Engineer: The target is a CinA C-terminal domain-containing protein from Pediococcus. What is the site like?

Analyst: It spans helices, strands and loops, mixing hydrophobic, polar and charged side chains. All structures and outcomes here are computed, and none has been checked by experiment.

Engineer: The target's sequence is: MNTKLVNYVVKSLIEKNISITAAESLTGGLFQSEITSVPGSSDIFTGGFVTYADVVKTQLLDVPAPLIQQYGVVSYEVAVAMAQGAQKKLRTDLAVSFTGAAGPAGLEGETAGTAWIGINFQGQTDAYDLHHPELARNDFREACCEFAFQKISDRIL

The starting design, a 93-residue minibinder, is: MRLSVRELLSRVARDDRVLSREEMEAAIRKSGAPVEVAEAEGRVLRMAEVRWSENGWRALTVFVRVGPGRWRREVFLDPEEIEEFRRAVRESR

Predicted complex (target, then binder):
């Protein structure tokens, strides 16, 4: 994990009083854990979500079940819905979502190392795809988190 | 914050979320919905709305042309926001 990037982003969010939450599937809470590793993070982070199963995305974040069925859980549309749902539940300025297949549990050369990352800022949501089938499972989960911190740095800060 | 046509169009300076024509057409095909074409604030809009009648869920995807072969995408899932955006488009003509 790029500790300098994490510290910079979280401290900048604190300084600017930009509240943040997250909805994590494949990353399992890693992004939120990195936020809380920075002293003072409770000023802008009160909690978030680990929505590992599809049904939990609907139950906790109001992600429409037919949206998941029609577009697939690893998709632009589901990443957007997860970020929007998390933002609405916790009323934050910023919400980040992670949905994907870290591997290798999928079949060789298939969807492993693929994720969609949603970023909602003040009610406006974009999503980005990340593809690194060459990375080991935990390295890919870290790459997703670093990508999100970098996007926050570039687009919000 | 509610997304207006003016606010959606103000995002055009950020290239990293701009779709090619091919990407936009692929997303429309995934929706399976008819495409509505509109103009608002001098920009071409392509909109596709999916409704799942049994559950009352809706999704409106809006593509704004920001240049030749360049499109910006937004998805609305809240019925009130969908109606608000559609009203804003009608009123901006």
């Amino acid at each position: 994990m790029n500790t300098k990037l994490v510290n910079y982003v979280v401290k900048s969010l604190i300084e600017k009083n930009i509240s943040i939450t997250a909805a994590e599937s494949l990353t399992g809470g890693l992004f939120q854990s990195e936020i809380t590793s920075v002293p003072g993070s409770s000023d802008i982070f009160t909690g978030g979500f680990v929505t590992y199963a599809d049904v939990v995305k609907t139950q906790l974040l109001d992600v429409p079940a037919p949206l998941i069925q029609q577009y697939g859980v690893v998709s632009y549309e589901v990443a957007v819905a997860m970020a929007q749902g998390a933002q609405k539940k916790l009323r934050t300025d910023l919400a980040v979502s992670f949905t994907g297949a870290a591997g290798p549990a999928g079949l060789e050369g298939e969807t492993a190392g693929t994720a969609w990352i949603g970023i909602n800022f003040q009610g406006q949501t974009d999503a980005y795809d990340l593809h690194h089938p060459e990375l080991a499972r935990n390295d890919f989960r870290e790459a997703c988190c670093e990508f999100a911190f970098q996007k926050i740095s570039d687009r919000i800060l | 914050m509610r997304l207006s046509v003016r606010e959606l169009l103000s995002r055009v300076a950020r290239d990293d979320r701009v779709l090619s024509r091919e990407e936009m057409e692929a997303a429309i095909r995934k929706s399976g919905a008819p495409v509505e074409v509109a103009e608002a604030e001098g920009r071409v809009l392509r909109m596709a709305e999916v409704r799942w009648s049994e559950n009352g869920w809706r999704a409106l995807t809006v593509f704004v042309r920001v240049g030749p072969g360049r499109w910006r995408r937004e998805v609305f899932l809240d019925p009130e926001e969908i109606e608000e955006f559609r009203r804003a488009v009608r009123e901006s003509r």

Each step changes the best design so far and is judged against it. What about binder Lys30 to Pro? This helix residue lies against target Tyr71 and makes a backbone hydrogen bond with target Gln70.

Analyst: The change is predicted to diminish binding and is dropped. The model finds no reliable placement for the variant, perhaps because proline distorts the helix.

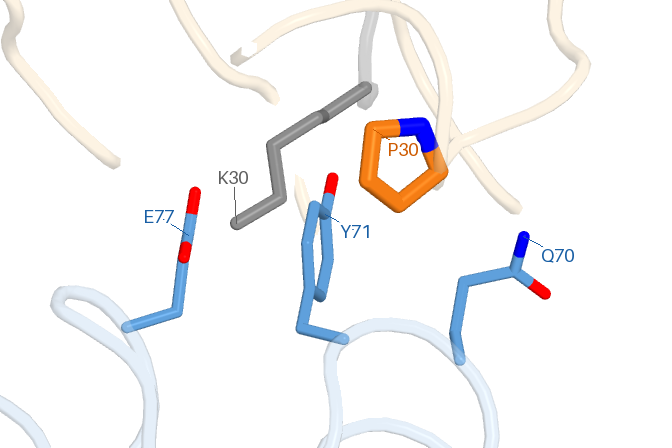
Lys30 to Pro near target Gln70, Tyr71 and Glu77, with the old side chain gray, the new one orange and target residues blue. Only one of the repeated predictions is pictured each time, with dashes for its possible hydrogen bonds; the text counts only contacts that most of the models share.

Engineer: And Val50 to Met, on a binder strand? The valine only grazes target Gln70 and Tyr71.

Analyst: This version is more likely to bind, by the model, and is kept. Methionine rests against both residues, its extra length probably closing a gap. Binder Val75 also reaches target Val80, though binder Arg72 loses its salt bridge to target Asp126.

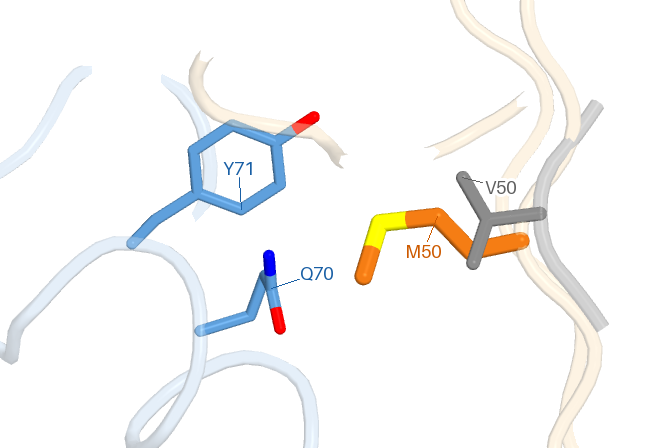
Val50 to Met beside target Gln70 and Tyr71.

Engineer: What does binder Trp57 to Gln do? The tryptophan covers target Thr58, Pro64, Ala65 and Pro66.

Analyst: It is predicted to diminish binding sharply, so tryptophan stays. No dependable complex emerges. Proline rings stack well against a broad aromatic face, which glutamine presumably cannot replace.

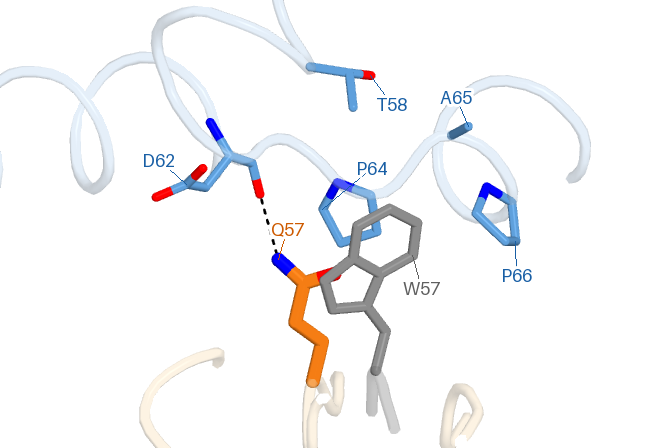
Trp57 to Gln with target Thr58, Pro64, Ala65 and Pro66.

Engineer: Binder Trp52 sits against target Pro66 and Leu67. How does Trp52 to Leu fare?

Analyst: By the model, it is far less likely to bind and is rejected. Its position on the target becomes uncertain. Leucine is still hydrophobic, which suggests that size or flatness matters too.

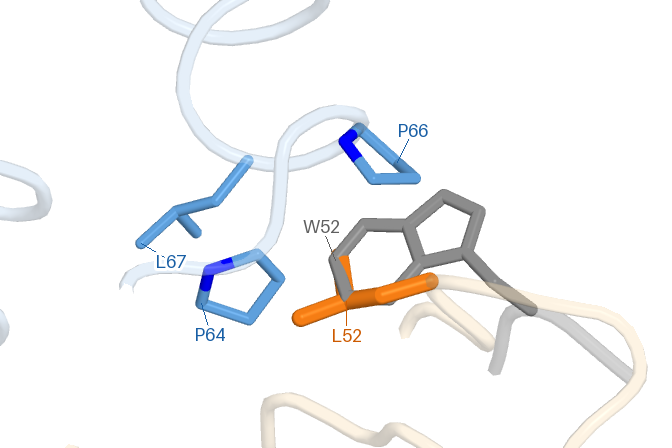
Trp52 to Leu with target Pro64, Pro66 and Leu67.

Engineer: Take Asp16 to Glu, in a binder loop. The aspartate forms a salt bridge with target Lys151.

Analyst: Predicted binding is about the same, so aspartate remains. Glutamate only brushes target Tyr128 and Lys151; the salt bridge seems to matter little in this design.

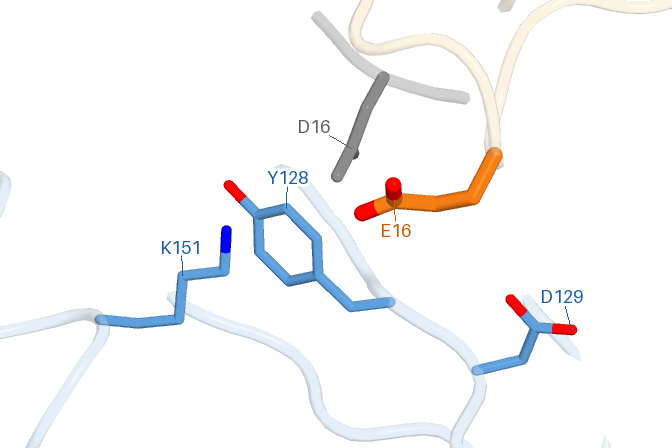
Asp16 to Glu near target Tyr128, Asp129 and Lys151, with the old binder laid onto the new pose.

Engineer: Suppose binder Arg73 to Ile comes with Leu77 to Arg. Arg73 lies along target Tyr76 and pairs with target Glu77, while Leu77 contacts target Ala81.

Analyst: The pair is predicted to diminish binding greatly and is discarded. There is no trustworthy pose. Losing a salt bridge or pushing a charge into a nonpolar spot could each be responsible.

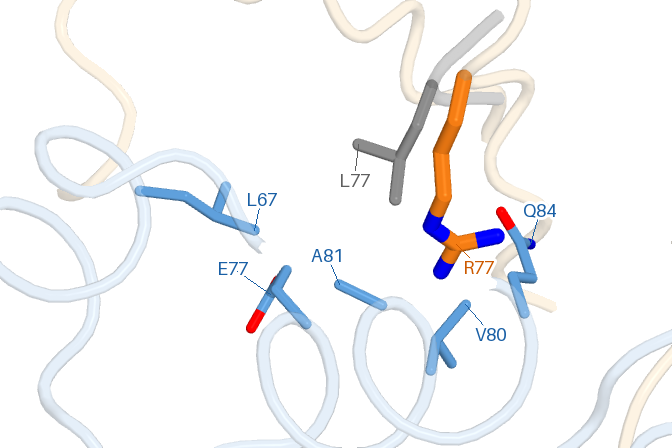
Leu77 to Arg near target Val80, Ala81 and Gln84, with the variant laid onto the earlier design's pose.

Engineer: What about binder Val12 to Ile, Asp15 to Asn and Ala59 to Val? Val12 and Asp15 have no lasting target contact, and Ala59 skims target Leu67.

Analyst: Together they are predicted to boost binding, and all carry forward. Asn15 hydrogen-bonds to target Gln124 and meets target Asp126. Ile12 stays clear, and Val59 lightly touches target Pro64 and Leu67. Removing a negative charge beside Asp126 plausibly helps, but no change is isolated.

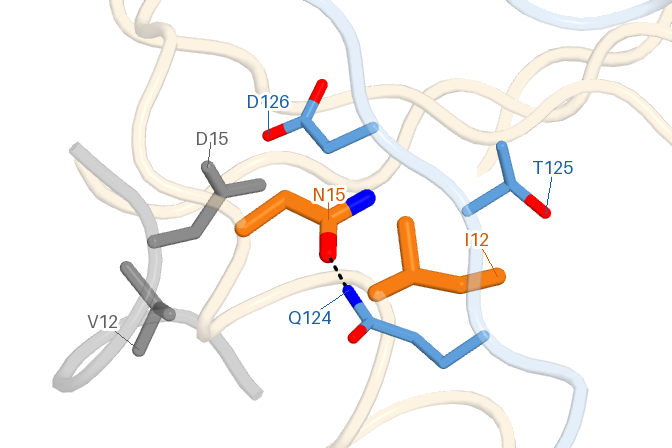
Asp15 to Asn and Val12 to Ile near target Gln124, Thr125 and Asp126.

Engineer: And binder Val75 to Leu? This strand residue touches target Val80, and its backbone bonds to target Gln84.

Analyst: The design becomes more likely to bind, by the model, so leucine is adopted. It keeps those contacts and adds target Glu77, apparently filling the space along that helix better. Binder Trp52 also gains target Pro64.

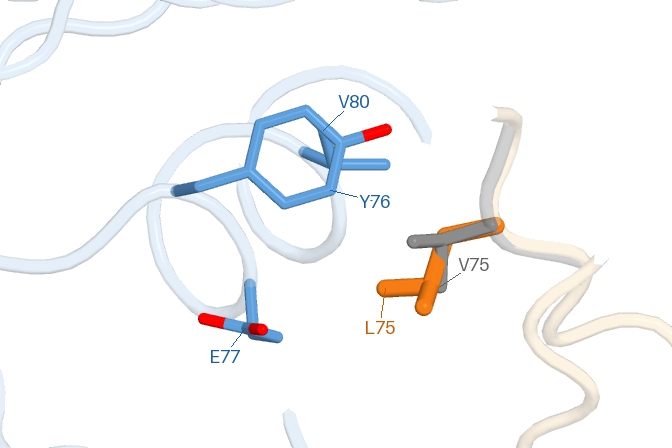
Val75 to Leu with target Tyr76, Glu77 and Val80.

Engineer: Consider binder Arg11 to Leu with Arg73 to Gln. Arg11 contacts target Gln124, including through a backbone hydrogen bond. Arg73 still engages target Tyr76 and Glu77.

Analyst: Binding is predicted to hold roughly level, and neither is taken up. Leu11 preserves the Gln124 contacts. Gln73 gives up the salt bridge but stays against Tyr76 and adds a backbone hydrogen bond there. Neither positive charge appears essential.

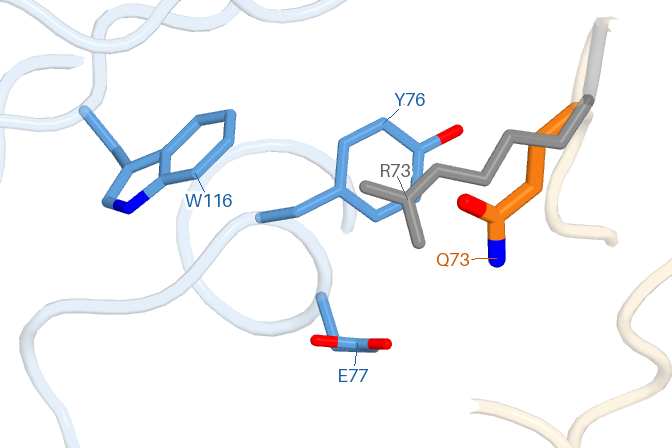
Arg73 to Gln with target Tyr76, Glu77 and Trp116.

Engineer: How about binder Glu74 to Trp, Leu75 to Val and Glu81 to Leu? Glu74 touches target Gln124, Leu75 meets target Glu77, Val80 and Gln84, and Glu81 pairs with target Lys88.

Analyst: That combination is much less likely to bind, by the model, and is set aside. It cannot be placed with confidence. Valine undoes the previous gain and tryptophan may crowd the target strand, but their effects cannot be separated from that of Leu81.

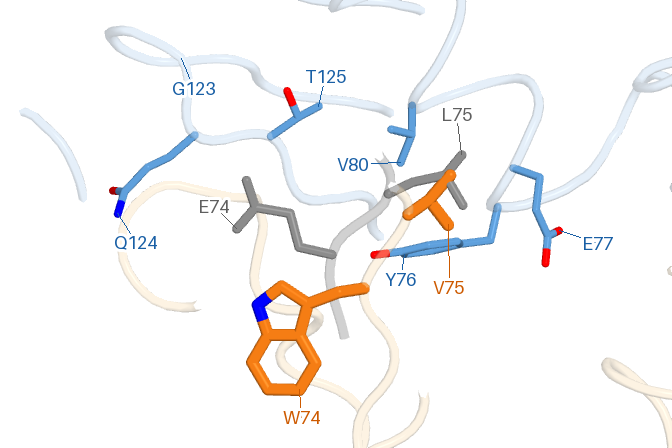
Leu75 to Val and Glu74 to Trp with target Glu77, Val80, Gln124 and Thr125.

Engineer: What of binder Phe76 to Asn with Leu77 to Tyr? Phe76 grazes target Gln84, and Leu77 nestles against target Pro64 and Ala81.

Analyst: They are predicted to diminish binding severely, and both are dropped. Asn76 still grazes Gln84, while Tyr77 keeps leucine's partners and hydrogen-bonds to the backbone of target Ala81 and Gly85. Yet binder Ala27 and Ser31 lose backbone bonds to target Tyr71. Tyrosine's bulk may disturb the fit, or phenylalanine may be needed to support the binder's fold.

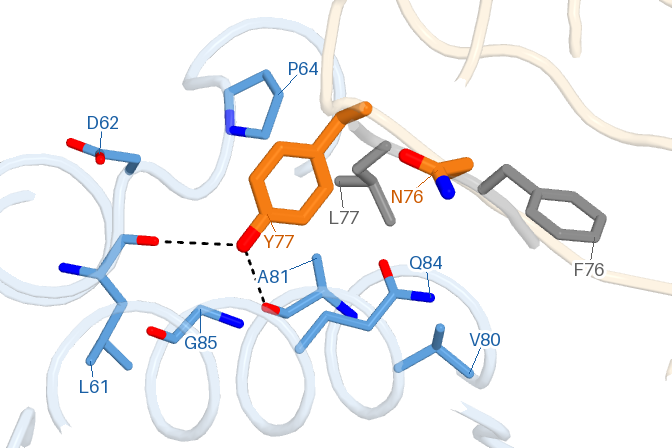
Leu77 to Tyr and Phe76 to Asn with target Pro64, Ala81, Gln84 and Gly85.

Engineer: Now binder Asp16 to Glu comes with Glu74 to Gln. Asp16 bonds to target Asp126, Tyr128 and Lys151, and Glu74 lies against target Gln124.

Analyst: This step is predicted to boost binding and gives the best design so far. Gln74 hydrogen-bonds to the backbone of target Gly123 and Thr125. Glu16 keeps its partners but loses the Tyr128 hydrogen bond. An amide can donate to backbone carbonyls where a carboxylate cannot, so Gln74 is the likelier contributor, though Glu16 was tried alone only in an earlier design.

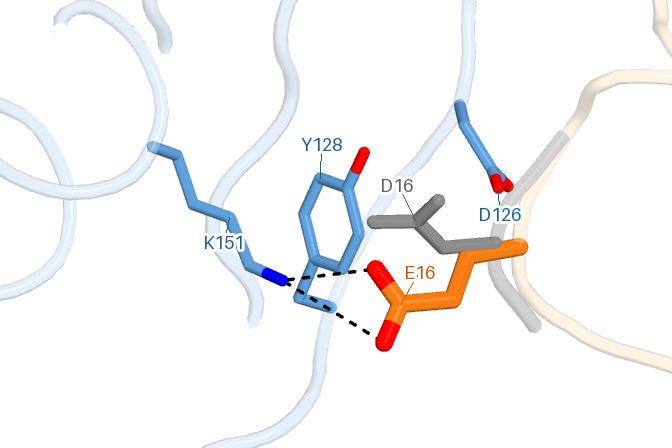
Asp16 to Glu with target Asp126, Tyr128 and Lys151.

Engineer: And binder Lys30 to Arg, Ser31 to Tyr and Arg73 to Phe? Lys30 contacts target Gln70 and Tyr71, Ser31 skims both, and Arg73 holds target Tyr76 and Glu77.

Analyst: The variant is about as likely to bind, by the model, so none is retained. Arg30 and Tyr31 both engage Tyr71 and Glu77, while Phe73 keeps only Tyr76. The salt bridge effectively moves from position 73 to 30, so gains and losses may cancel.

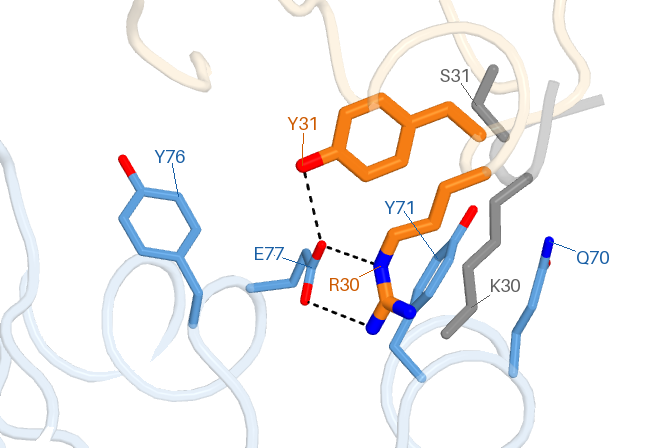
Lys30 to Arg and Ser31 to Tyr with target Gln70, Tyr71 and Glu77.

Engineer: What happens with binder Arg73 to Lys and Glu81 to Leu? Arg73 has the same partners, and Glu81 now makes no stable target contact.

Analyst: The model rates this design more likely to bind, and both changes stay. Lys73 keeps target Tyr76 and Glu77, and Leu81 remains off the interface. Farther away, binder Leu3, Leu8 and Arg11 settle against target Gln122, Gln124 and Phe121 respectively, while Arg11 loses hydrogen bonds. The changed residues' own contacts do not explain the gain.

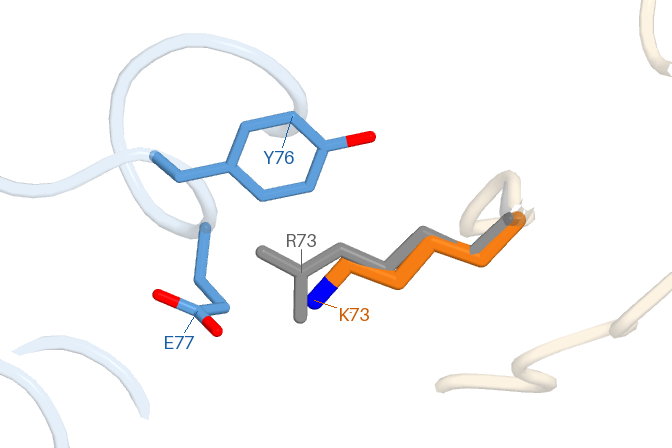
Arg73 to Lys with target Tyr76 and Glu77.

Engineer: Binder Phe76 has only glancing contact with target Gln84 and Gly123. What does Phe76 to His do?

Analyst: It is predicted to diminish binding steeply, so phenylalanine stays. Histidine makes no persistent contact, the binder shifts, and the contacts just gained by binder Leu3, Leu8 and Arg11 vanish. With the earlier asparagine variant, this suggests that a hydrophobic ring here helps hold the binder in shape.

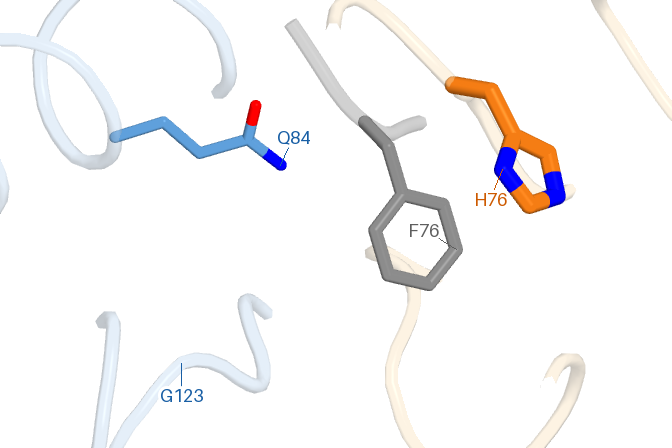
Phe76 to His near target Gln84 and Gly123.

Engineer: And binder Leu75 to Phe? Leucine rests against target Glu77, with its backbone bond to target Gln84.

Analyst: By the model, phenylalanine leaves the design less likely to bind, and it is not kept. Both contacts persist, but binder Glu16 loses a salt bridge to target Arg155. The local contacts offer no explanation, although the ring may be too bulky.

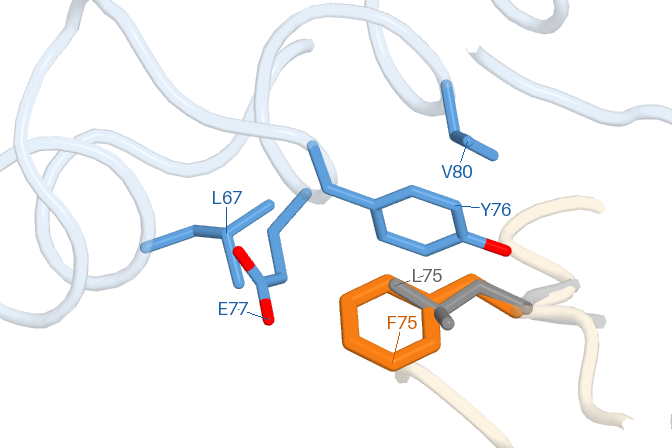
Leu75 to Phe with target Leu67, Tyr76, Glu77 and Val80.

Engineer: Take binder Leu3 to Tyr, Glu16 to Asp and Arg17 to Phe. Leu3 touches target Gln122, Glu16 meets target Asp126, Tyr128, Lys151 and Arg155, and Arg17 pairs with target Asp129.

Analyst: The set is predicted to diminish binding and is rejected. Tyr3 adds a hydrogen bond to Gln122, and Phe17 trades the salt bridge for contact with target Tyr76, Trp116 and Asp126. Asp16 keeps its partners but puts its charge near Asp126. That repulsion or the lost salt bridge may outweigh the additions.

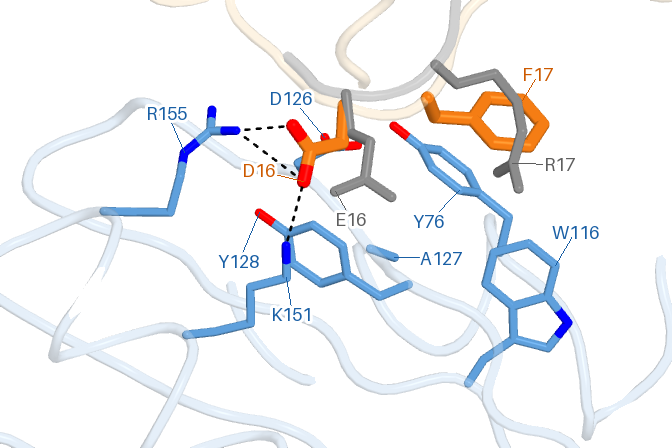
Glu16 to Asp and Arg17 to Phe with target Tyr76, Trp116, Asp126, Lys151 and Arg155.

Engineer: What about binder Gln74 to Tyr with Leu77 to Thr? Gln74 bonds to the backbone of target Gly123 and Thr125, and Leu77 contacts target Pro64, Ala81 and Gln84.

Analyst: This pair is far less likely to bind, by the model, and is discarded. No convincing arrangement is found. Tyrosine lacks the amide and threonine offers less hydrophobic surface; either could account for it.

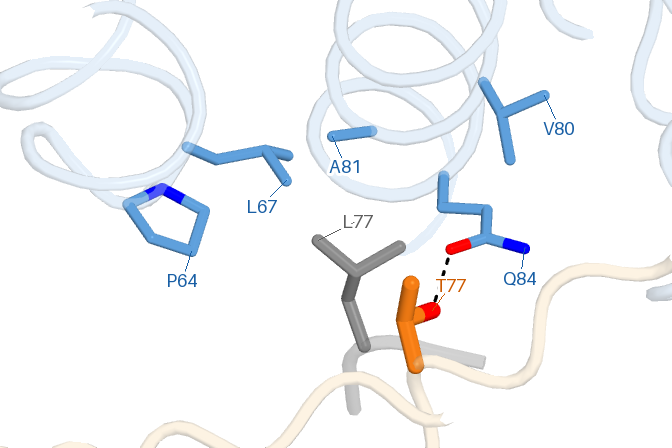
Leu77 to Thr with target Pro64, Leu67, Val80, Ala81 and Gln84.

Engineer: Which design comes out best overall?

Analyst: The one carrying Ile12, Asn15, Glu16, Met50, Val59, Lys73, Gln74, Leu75 and Leu81. It has a confidently predicted interface and, by the model, is far more likely to bind than the start.

Its sequence is: MRLSVRELLSRIARNERVLSREEMEAAIRKSGAPVEVAEAEGRVLRMAEMRWSENGWRVLTVFVRVGPGRWRKQLFLDPELIEEFRRAVRESR

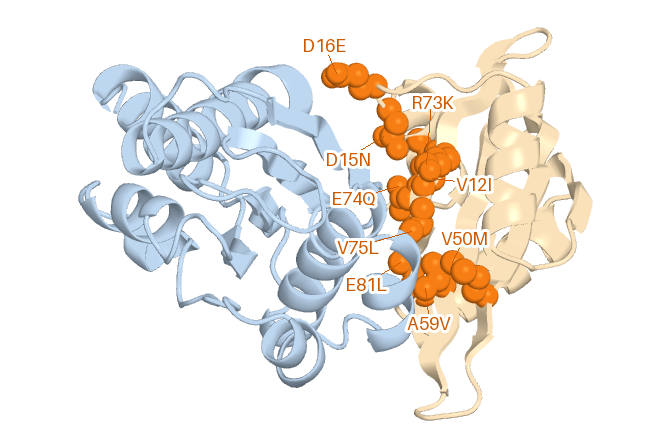
The whole final complex, with the target pale blue, the binder pale orange and side chains that differ from the start as orange spheres.

Engineer: So what does this target want from a binder?

Analyst: The predictions favor broad aromatic faces, binder Trp52 and Trp57, over the target's Pro64 and Pro66 patch. They favor medium-sized hydrophobic side chains nearby: Met50 against target Tyr71, Leu75 by target Glu77, and Leu77 against target Pro64 and Ala81. Binder Phe76 matters despite its slight contact.

Along target Gly123 to Asp126, they favor neutral amides at binder positions 15 and 74, although both arrived with other changes. Binder Glu16, Arg17 and Asp78 complement target Lys151 and Arg155, Asp129, and Lys88 respectively. Position 73 is more forgiving, with Lys, Arg, Gln and Phe all reaching target Tyr76.

The predictions argue against proline at binder position 30, shrinking either tryptophan, a polar residue at 76 and phenylalanine at 75. Aromatics at 74 and replacements for Leu77 also look risky, though they appear only in combinations. Extra contacts alone do not guarantee better predicted binding.